The target was 1-pyrroline-5-carboxylate dehydrogenase from Leptolyngbya sp. SIO1E4, possibly a single domain of it.

Target sequence: MKIGMLFKHAHVYLKIRVNKVWAKQLEGQTVVELQAEEPFTTERLLIGNFDSALSVTKAALKQVNLGKRRWVNPKVAIHPLAYTEGGLSPVEKRLFWELAASAQAVDARVWEGAELSDIQVVELFQTQ

Starting minibinder: MSERLSREEFLAEGVRFFQTASEDEIEEFLRRFRRQLGVSKQEAVRFDVEALEKIRAEEEEAAQ

Structure prediction before any mutation:
């Protein structure tokens, strides 16, 4: 009998601050916070150097997963916490979405409101 | 029939367009950019950042 292996997609809450990312993987309750080695924030943009932001985001997602093969390509809620006065424009939302997608998220949701609880992060991915 | 644009022309159009475009419209614009200039997805993201920088600079000038 062939047993089907189900790969599960972890939920990651990713908070983006000035030159810093914070990531929590909800299933394992693992938290990492990384300062970017190469600054990604510029005078006008939270993500002014995309390559640098991607590098530190990939590192955070790898560390928060602790190398577990069972948790592949996460569902990522991306929450910018700086440079958000007046809300995010569609081009800014696409930029943050692209950050998560380039870091190999299977699904990405850009969040603008108050900081989310674990349950709220999961609920983002339950409402199509 | 759409015309072929230079990178500079794409940037000028993007700076105007992105201020009112939906996310889907921006994605379509960037697909045209990539196709016509023959550039990678990574270059399209850098273009996006460059356009956003110019939009923010123009907003600051308008608010003085």
């Amino acid at each position: 009998m062939k047993i089907g292996m189900l790969f599960k997609h972890a939920h990651v809450y990713l908070k983006i601050r000035v030159n810093k990312v914070w990531a929590k993987q909800l299933e394992g309750q693992t938290v990492v916070e990384l300062q970017a080695e190469e600054p990604f924030t510029t005078e006008r943009l939270l993500i002014g150097n995309f390559d640098s932001a991607l590098s530190v985001t990939k590192a955070a997602l790898k560390q928060v997963n602790l190398g577990k093969r069972r948790w592949v390509n996460p569902k990522v809620a991306i929450h910018p916490l700086a440079y958000t006065e007046g809300g995010l424009s569609p081009v800014e939302k696409r930029l943050f979405w692209e950050l998560a997608a380039s870091a190999q998220a299977v699904d990405a949701r850009v969040w603008e409101g108050a900081e989310l609880s674990d349950i709220q992060v999961v609920e983002l991915f339950q409402t199509q | 029939m759409s015309e072929r644009l230079s990178r500079e022309e794409f940037l000028a159009e993007g700076v105007r367009f992105f201020q009112t475009a939906s996310e889907d419209e921006i994605e379509e614009f960037l697909r045209r950019f990539r196709r016509q200039l023959g550039v990678s997805k990574q270059e399209a993201v850098r273009f996006d950042v460059e356009a956003l920088e110019k939009i923010r600079a123009e907003e600051e000038e308008a608010a003085q």

All structures and binding effects described here were computed, and none has been checked by experiment.

The first trial was p.Arg46Asp/p.Asp48Glu, in the binder's third helix. Arg46 had formed a salt bridge with target Asp51, while Asp48 only grazed target Val91. Evaluated against the starting design, the pair was predicted to hurt binding badly. The variant could not be placed reliably, plausibly because an acid now faced Asp51.

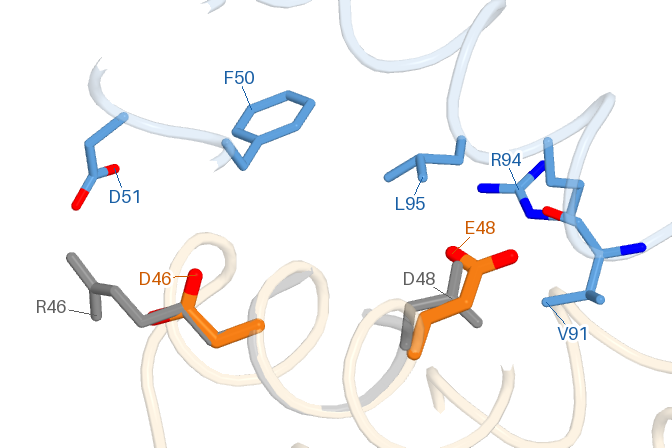
Binder p.Arg46Asp/p.Asp48Glu overlaid on the starting pose near target Asp51 and Val91, with old side chains gray, new ones orange and target residues blue. Here and below, any dashes link polar atoms that lie close in one sampled model; the discussion ignores those that don't recur across predictions.

Next came p.Glu27Arg/p.Val45Ile/p.Leu52Ala/p.Ala57Lys. Glu27 had rested on target Arg94, Val45 on Phe50 and Glu98, Leu52 on Leu45 and Glu92, and Ala57 on Arg44. We would expect much weaker binding than the starting design's. No dependable complex emerged, so the responsible mutation remained unclear.

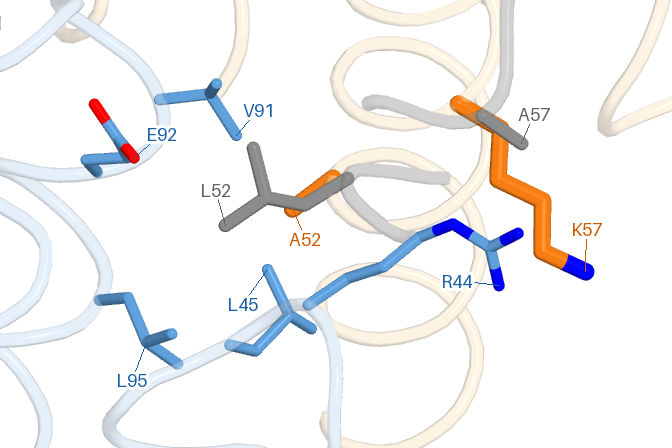
Binder p.Leu52Ala/p.Ala57Lys overlaid on the starting pose near target Arg44, Leu45 and Glu92.

In p.Lys41Arg/p.Val45Ala, both original residues had engaged target Glu98, Lys41 by a salt bridge and Val45 by packing that extended to Phe50. This binder should, by prediction, bind more avidly than the starting one, and it became the working design. Arg41 kept the bridge, and Ala45 touched only Phe50. A smaller side chain may have let the helix settle better, though neither mutation was tried alone.

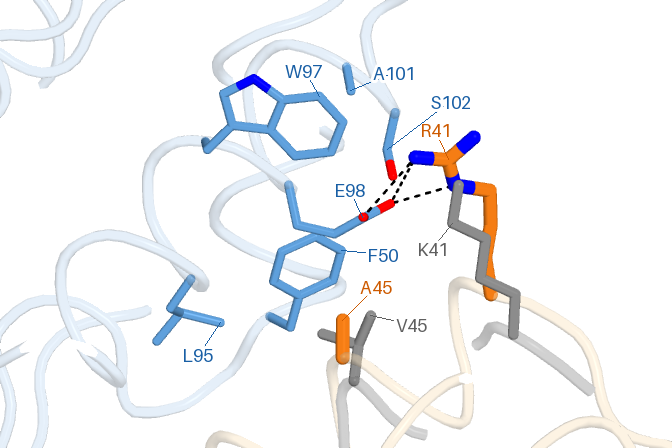
Binder p.Lys41Arg/p.Val45Ala beside target Phe50 and Glu98.

The p.Gln42Arg/p.Asp48Ser/p.Val49Ala/p.Glu53Phe trial replaced two marginal contacts along with Val49, which lay against target Gly48 and Leu95, and Glu53, which paired with target Arg44. Versus the working design, it was predicted to bind far worse. Ala49 no longer reached Gly48, Phe53 gave up the salt bridge, and Arg42 approached target Lys58. Lost packing and poorer charge matching probably added up.

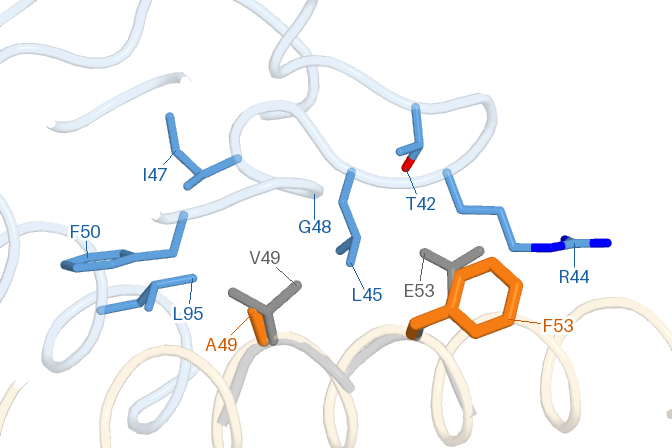
Binder p.Val49Ala/p.Glu53Phe near target Arg44, Gly48 and Leu95.

With p.Leu30Tyr/p.Glu53Gln/p.Ala57Asp/p.Glu60Gln, three mutations surrounded target Arg44, which Glu53 and Glu60 had bridged and Ala57 had touched. Leu30 had skimmed target Arg94. The variant bound far worse in the modeling. Gln60 hydrogen-bonded to Arg44, but both bridges disappeared and Asp57 supplied no substitute. Tyr30 leaned on Arg94 while binder Ile26 and Glu27 lost it, so either site could have contributed.

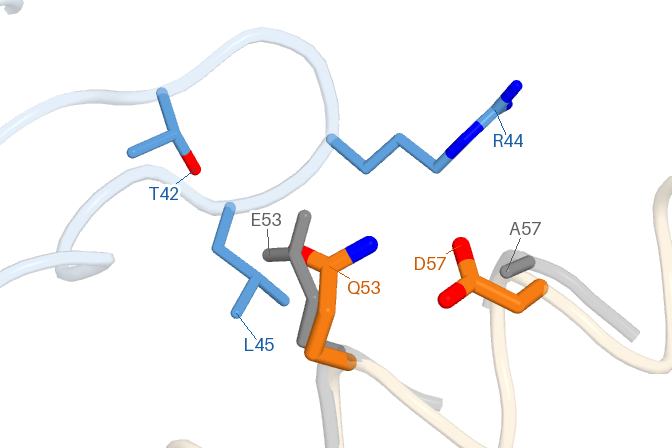
Binder p.Glu53Gln/p.Ala57Asp around target Arg44.

The p.Glu23Lys/p.Glu27Asp/p.Val49Ile/p.Leu52Ala trial spanned two helices. Glu23 and Glu27 had contacted target Pro90, Lys93 and Arg94, while Val49 and Leu52 covered target Gly48, Leu95, Leu45 and Glu92. The predicted effect on binding was strongly negative. The pose was too uncertain to interpret, though Lys23 could have been repelled by Lys93.

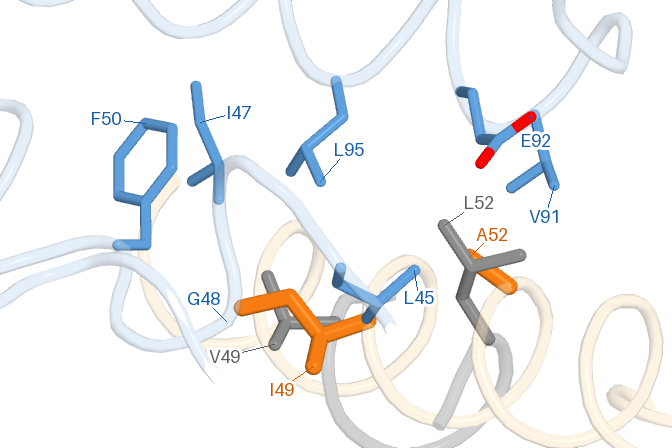
Binder p.Val49Ile/p.Leu52Ala near target Leu45, Gly48 and Leu95.

In p.Ser22Gly/p.Arg56Met, loop residue Ser22 had brushed target Pro90, and Arg56 had lain against target Arg44 while bridging to Glu92. On evaluation, the pair was predicted to hurt binding severely. Met56 packed against Arg44 and Leu45 but could not pair with Glu92. That loss was the likeliest cause, although glycine may also have loosened the loop.

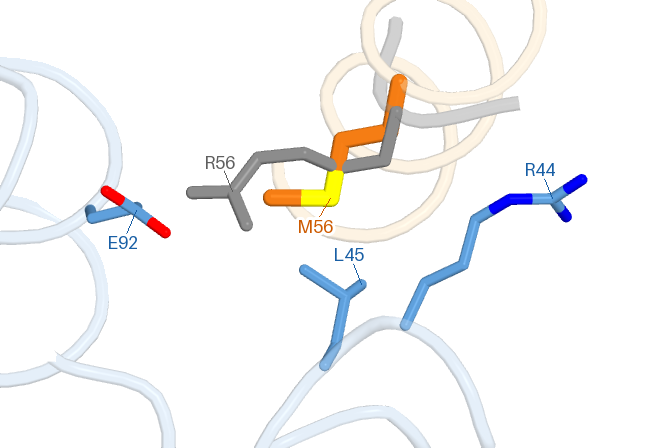
Binder p.Arg56Met among target Arg44, Leu45 and Glu92.

Then p.Glu23Met/p.Glu60Met replaced the glutamate resting on target Pro90 and Lys93 and one of those bridging to Arg44. We would expect binding on par with the working design, which was retained. Met23 added contact with Arg94, Met60 still lay on Arg44, and binder Gln42 gained a hydrogen bond to target Asp51. These gains may have offset the lost bridge.

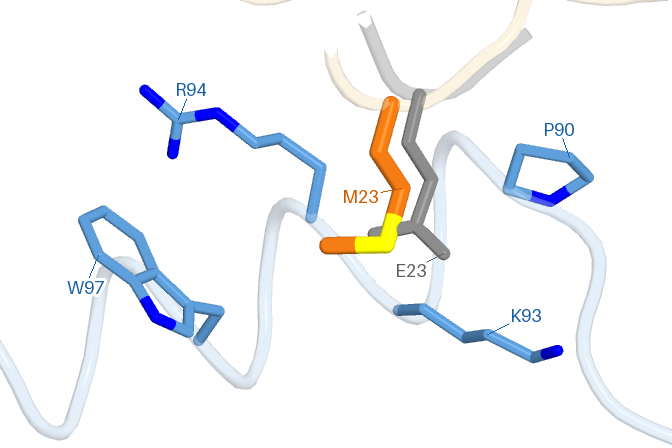
Binder p.Glu23Met beside target Pro90, Lys93 and Arg94.

For p.Val49Trp/p.Leu52Trp, the original side chains had sat against target Gly48 and Leu95, and Leu45 and Glu92, respectively. The modeling suggested that this binder should bind far less avidly than the working design. It found no convincing pose, probably because two indole rings were too bulky for this closely packed stretch.

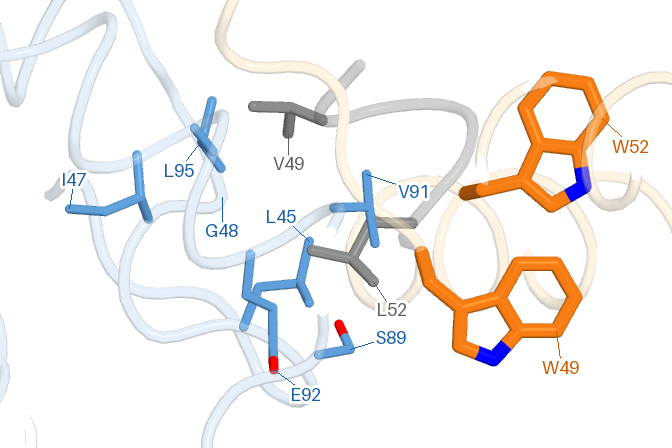
Binder p.Val49Trp/p.Leu52Trp overlaid on the working pose near target Leu45, Gly48 and Leu95.

The p.Phe18Tyr/p.Ile26Ser/p.Val49Ile/p.Leu52Val trial altered that same pair plus Phe18, which touched target Val91, and Ile26, which touched Pro90, Val91 and Arg94. Versus the working design, predicted binding was far worse. Its placement was unreliable, but adding polar groups beside Val91 would plausibly have disrupted a hydrophobic patch.

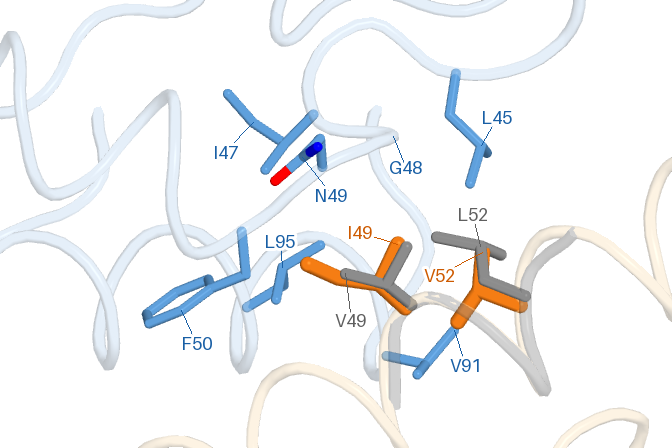
Binder p.Val49Ile/p.Leu52Val overlaid on the working pose near target Leu45, Val91 and Leu95.

In p.Ser22Thr/p.Asp48Ala/p.Leu52Asn/p.Ala57Lys, Ser22 had been just within reach of target Pro90, and Asp48 of Val91, Arg94 and Leu95. Leu52 had contacted target Leu45 and Glu92, and Ala57 Arg44. The variant was predicted to bind better, and all four mutations entered the working design. Ala48 packed against Leu95, while Asn52 touched Leu45 and Val91 and hydrogen-bonded to Glu92. Thr22 and Lys57 kept their predecessors' contacts. Removing an acid from nonpolar surroundings and giving Glu92 another partner may both have helped, though neither was isolated.

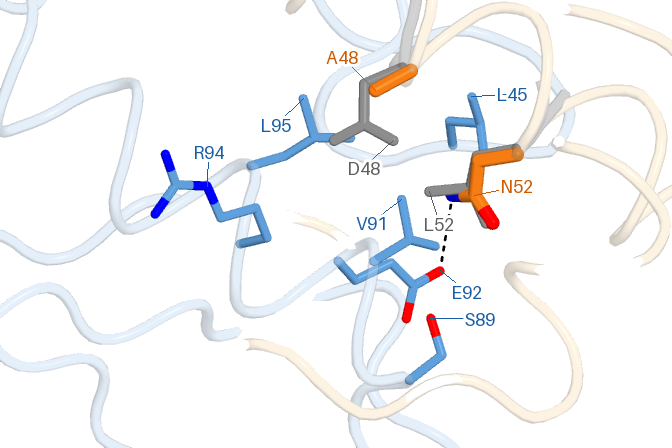
Binder p.Asp48Ala/p.Leu52Asn beside target Leu45, Val91, Glu92 and Leu95.

Next, p.Glu23Gln/p.Arg56Glu changed the contact with target Pro90 and Lys93 and the arginine bridging to Glu92. Its computed effect on binding was sharply negative. No trustworthy pose remained, consistent with Glu56 repelling its predecessor's partner.

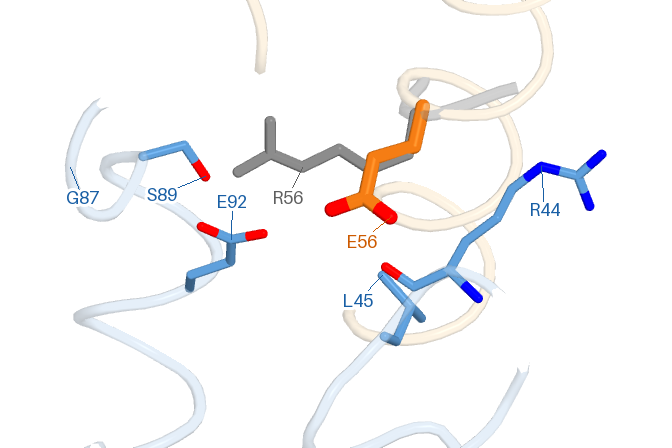
Binder p.Arg56Glu overlaid on the working pose near target Arg44 and Glu92.

The p.Gln42Leu/p.Arg46Phe/p.Glu53Val/p.Arg56Met trial replaced Gln42, then resting on target Leu54, and the residues bridging to target Asp51, Arg44 and Glu92. When evaluated, the set was predicted to hurt binding greatly. The complex was poorly defined, presumably because hydrophobic side chains could not replace those ion pairs.

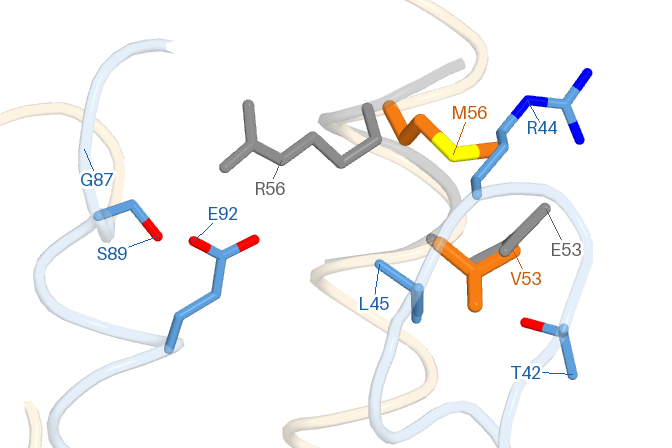
Binder p.Glu53Val/p.Arg56Met overlaid on the working pose near target Arg44 and Glu92.

Before p.Gln42Leu/p.Ala45Ile/p.Phe47Leu/p.Asn52Ala, Gln42 had touched target Leu54, Ala45 had touched Phe50, and Asn52 had hydrogen-bonded to Glu92. Phe47 had no consistent partner. We would expect much weaker binding than the working design's. Leu42 and Ile45 both met Phe50, but Ala52 lost Val91 and Glu92, and binder Ala48 slipped off Leu95. The bulkier Ile45 may have propped the helix away.

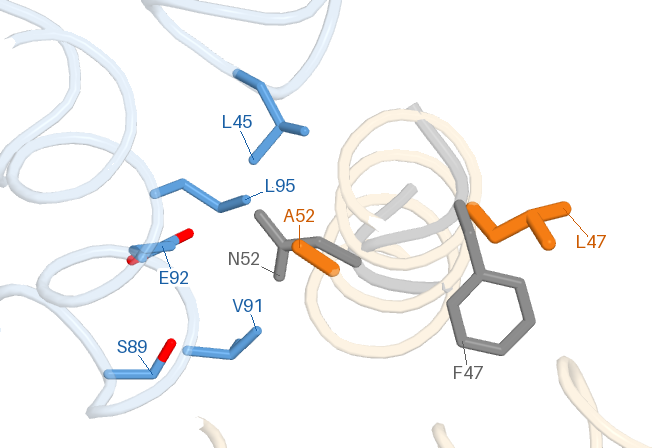
Binder p.Phe47Leu/p.Asn52Ala with target Leu45, Val91 and Glu92.

In p.Glu23Ser/p.Glu27Gln/p.Arg41Ile/p.Glu60Ile, Glu23 had rested on target Pro90 and Lys93, and the other three had bridged to Arg94, Glu98 and Arg44, respectively. This binder was predicted to bind less avidly than the working design. Gln27 and Ile60 kept only packing contacts, Ser23 and Ile41 hardly reached the target, and binder Asn52 lost its hydrogen bond. The accumulated polar losses probably explained the decline.

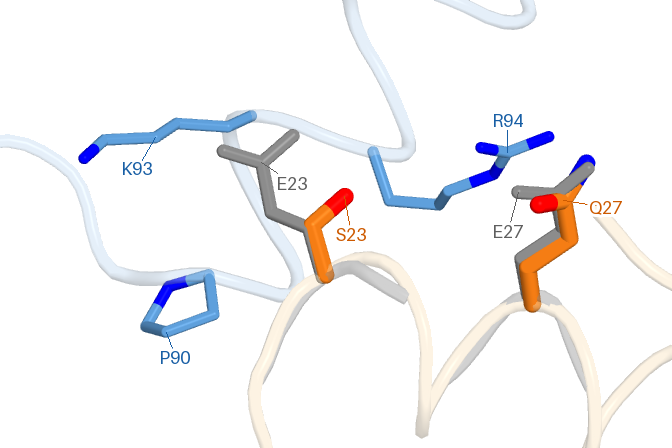
Binder p.Glu23Ser/p.Glu27Gln near target Pro90, Lys93 and Arg94.

With p.Glu27Lys/p.Leu30Met, both mutations lay near target Arg94, which Glu27 had bridged and Leu30 had grazed. Versus the working design, predicted binding was about equal, and the pair was not kept. Lys27 still lay against Arg94, while Met30 reached target Glu98, perhaps compensating for the lost bridge.

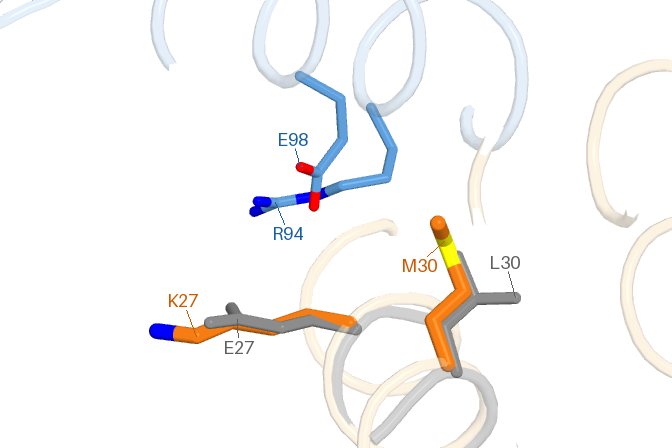
Binder p.Glu27Lys/p.Leu30Met beside target Arg94 and Glu98.

The best design overall carried p.Ser22Thr/p.Lys41Arg/p.Val45Ala/p.Asp48Ala/p.Leu52Asn/p.Ala57Lys. It had a confidently modeled interface and was predicted to bind far better than the start.

Final minibinder: MSERLSREEFLAEGVRFFQTATEDEIEEFLRRFRRQLGVSRQEAARFAVEANEKIRKEEEEAAQ

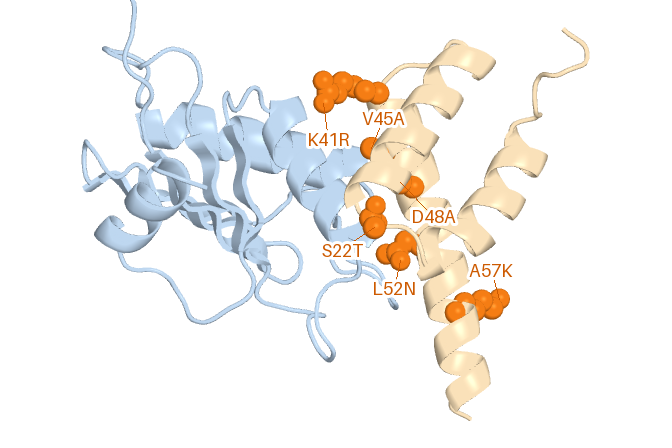
The final complex, with the target pale blue, the binder pale orange and the mutated side chains as orange spheres.

Although mutations were always tested in groups, the predictions favored a compact nonpolar center ringed by complementary charges. Binder Phe18 and Ile26 covered target Val91, small Ala45 met Phe50, and Ala48 and Val49 met Leu95. Target Glu92 was best served by Asn52 and Arg56 together. The other favored pairings were binder Arg41 with target Glu98, Arg46 with Asp51, and Glu53 with Arg44. Binder positions 23, 27 and 60 tolerated some substitutions. The predictions argued against added bulk at 45, 49 or 52, shrinking Val49, polar groups at 18 and 26, and neutralizing or reversing the charges at 46, 53 and 56.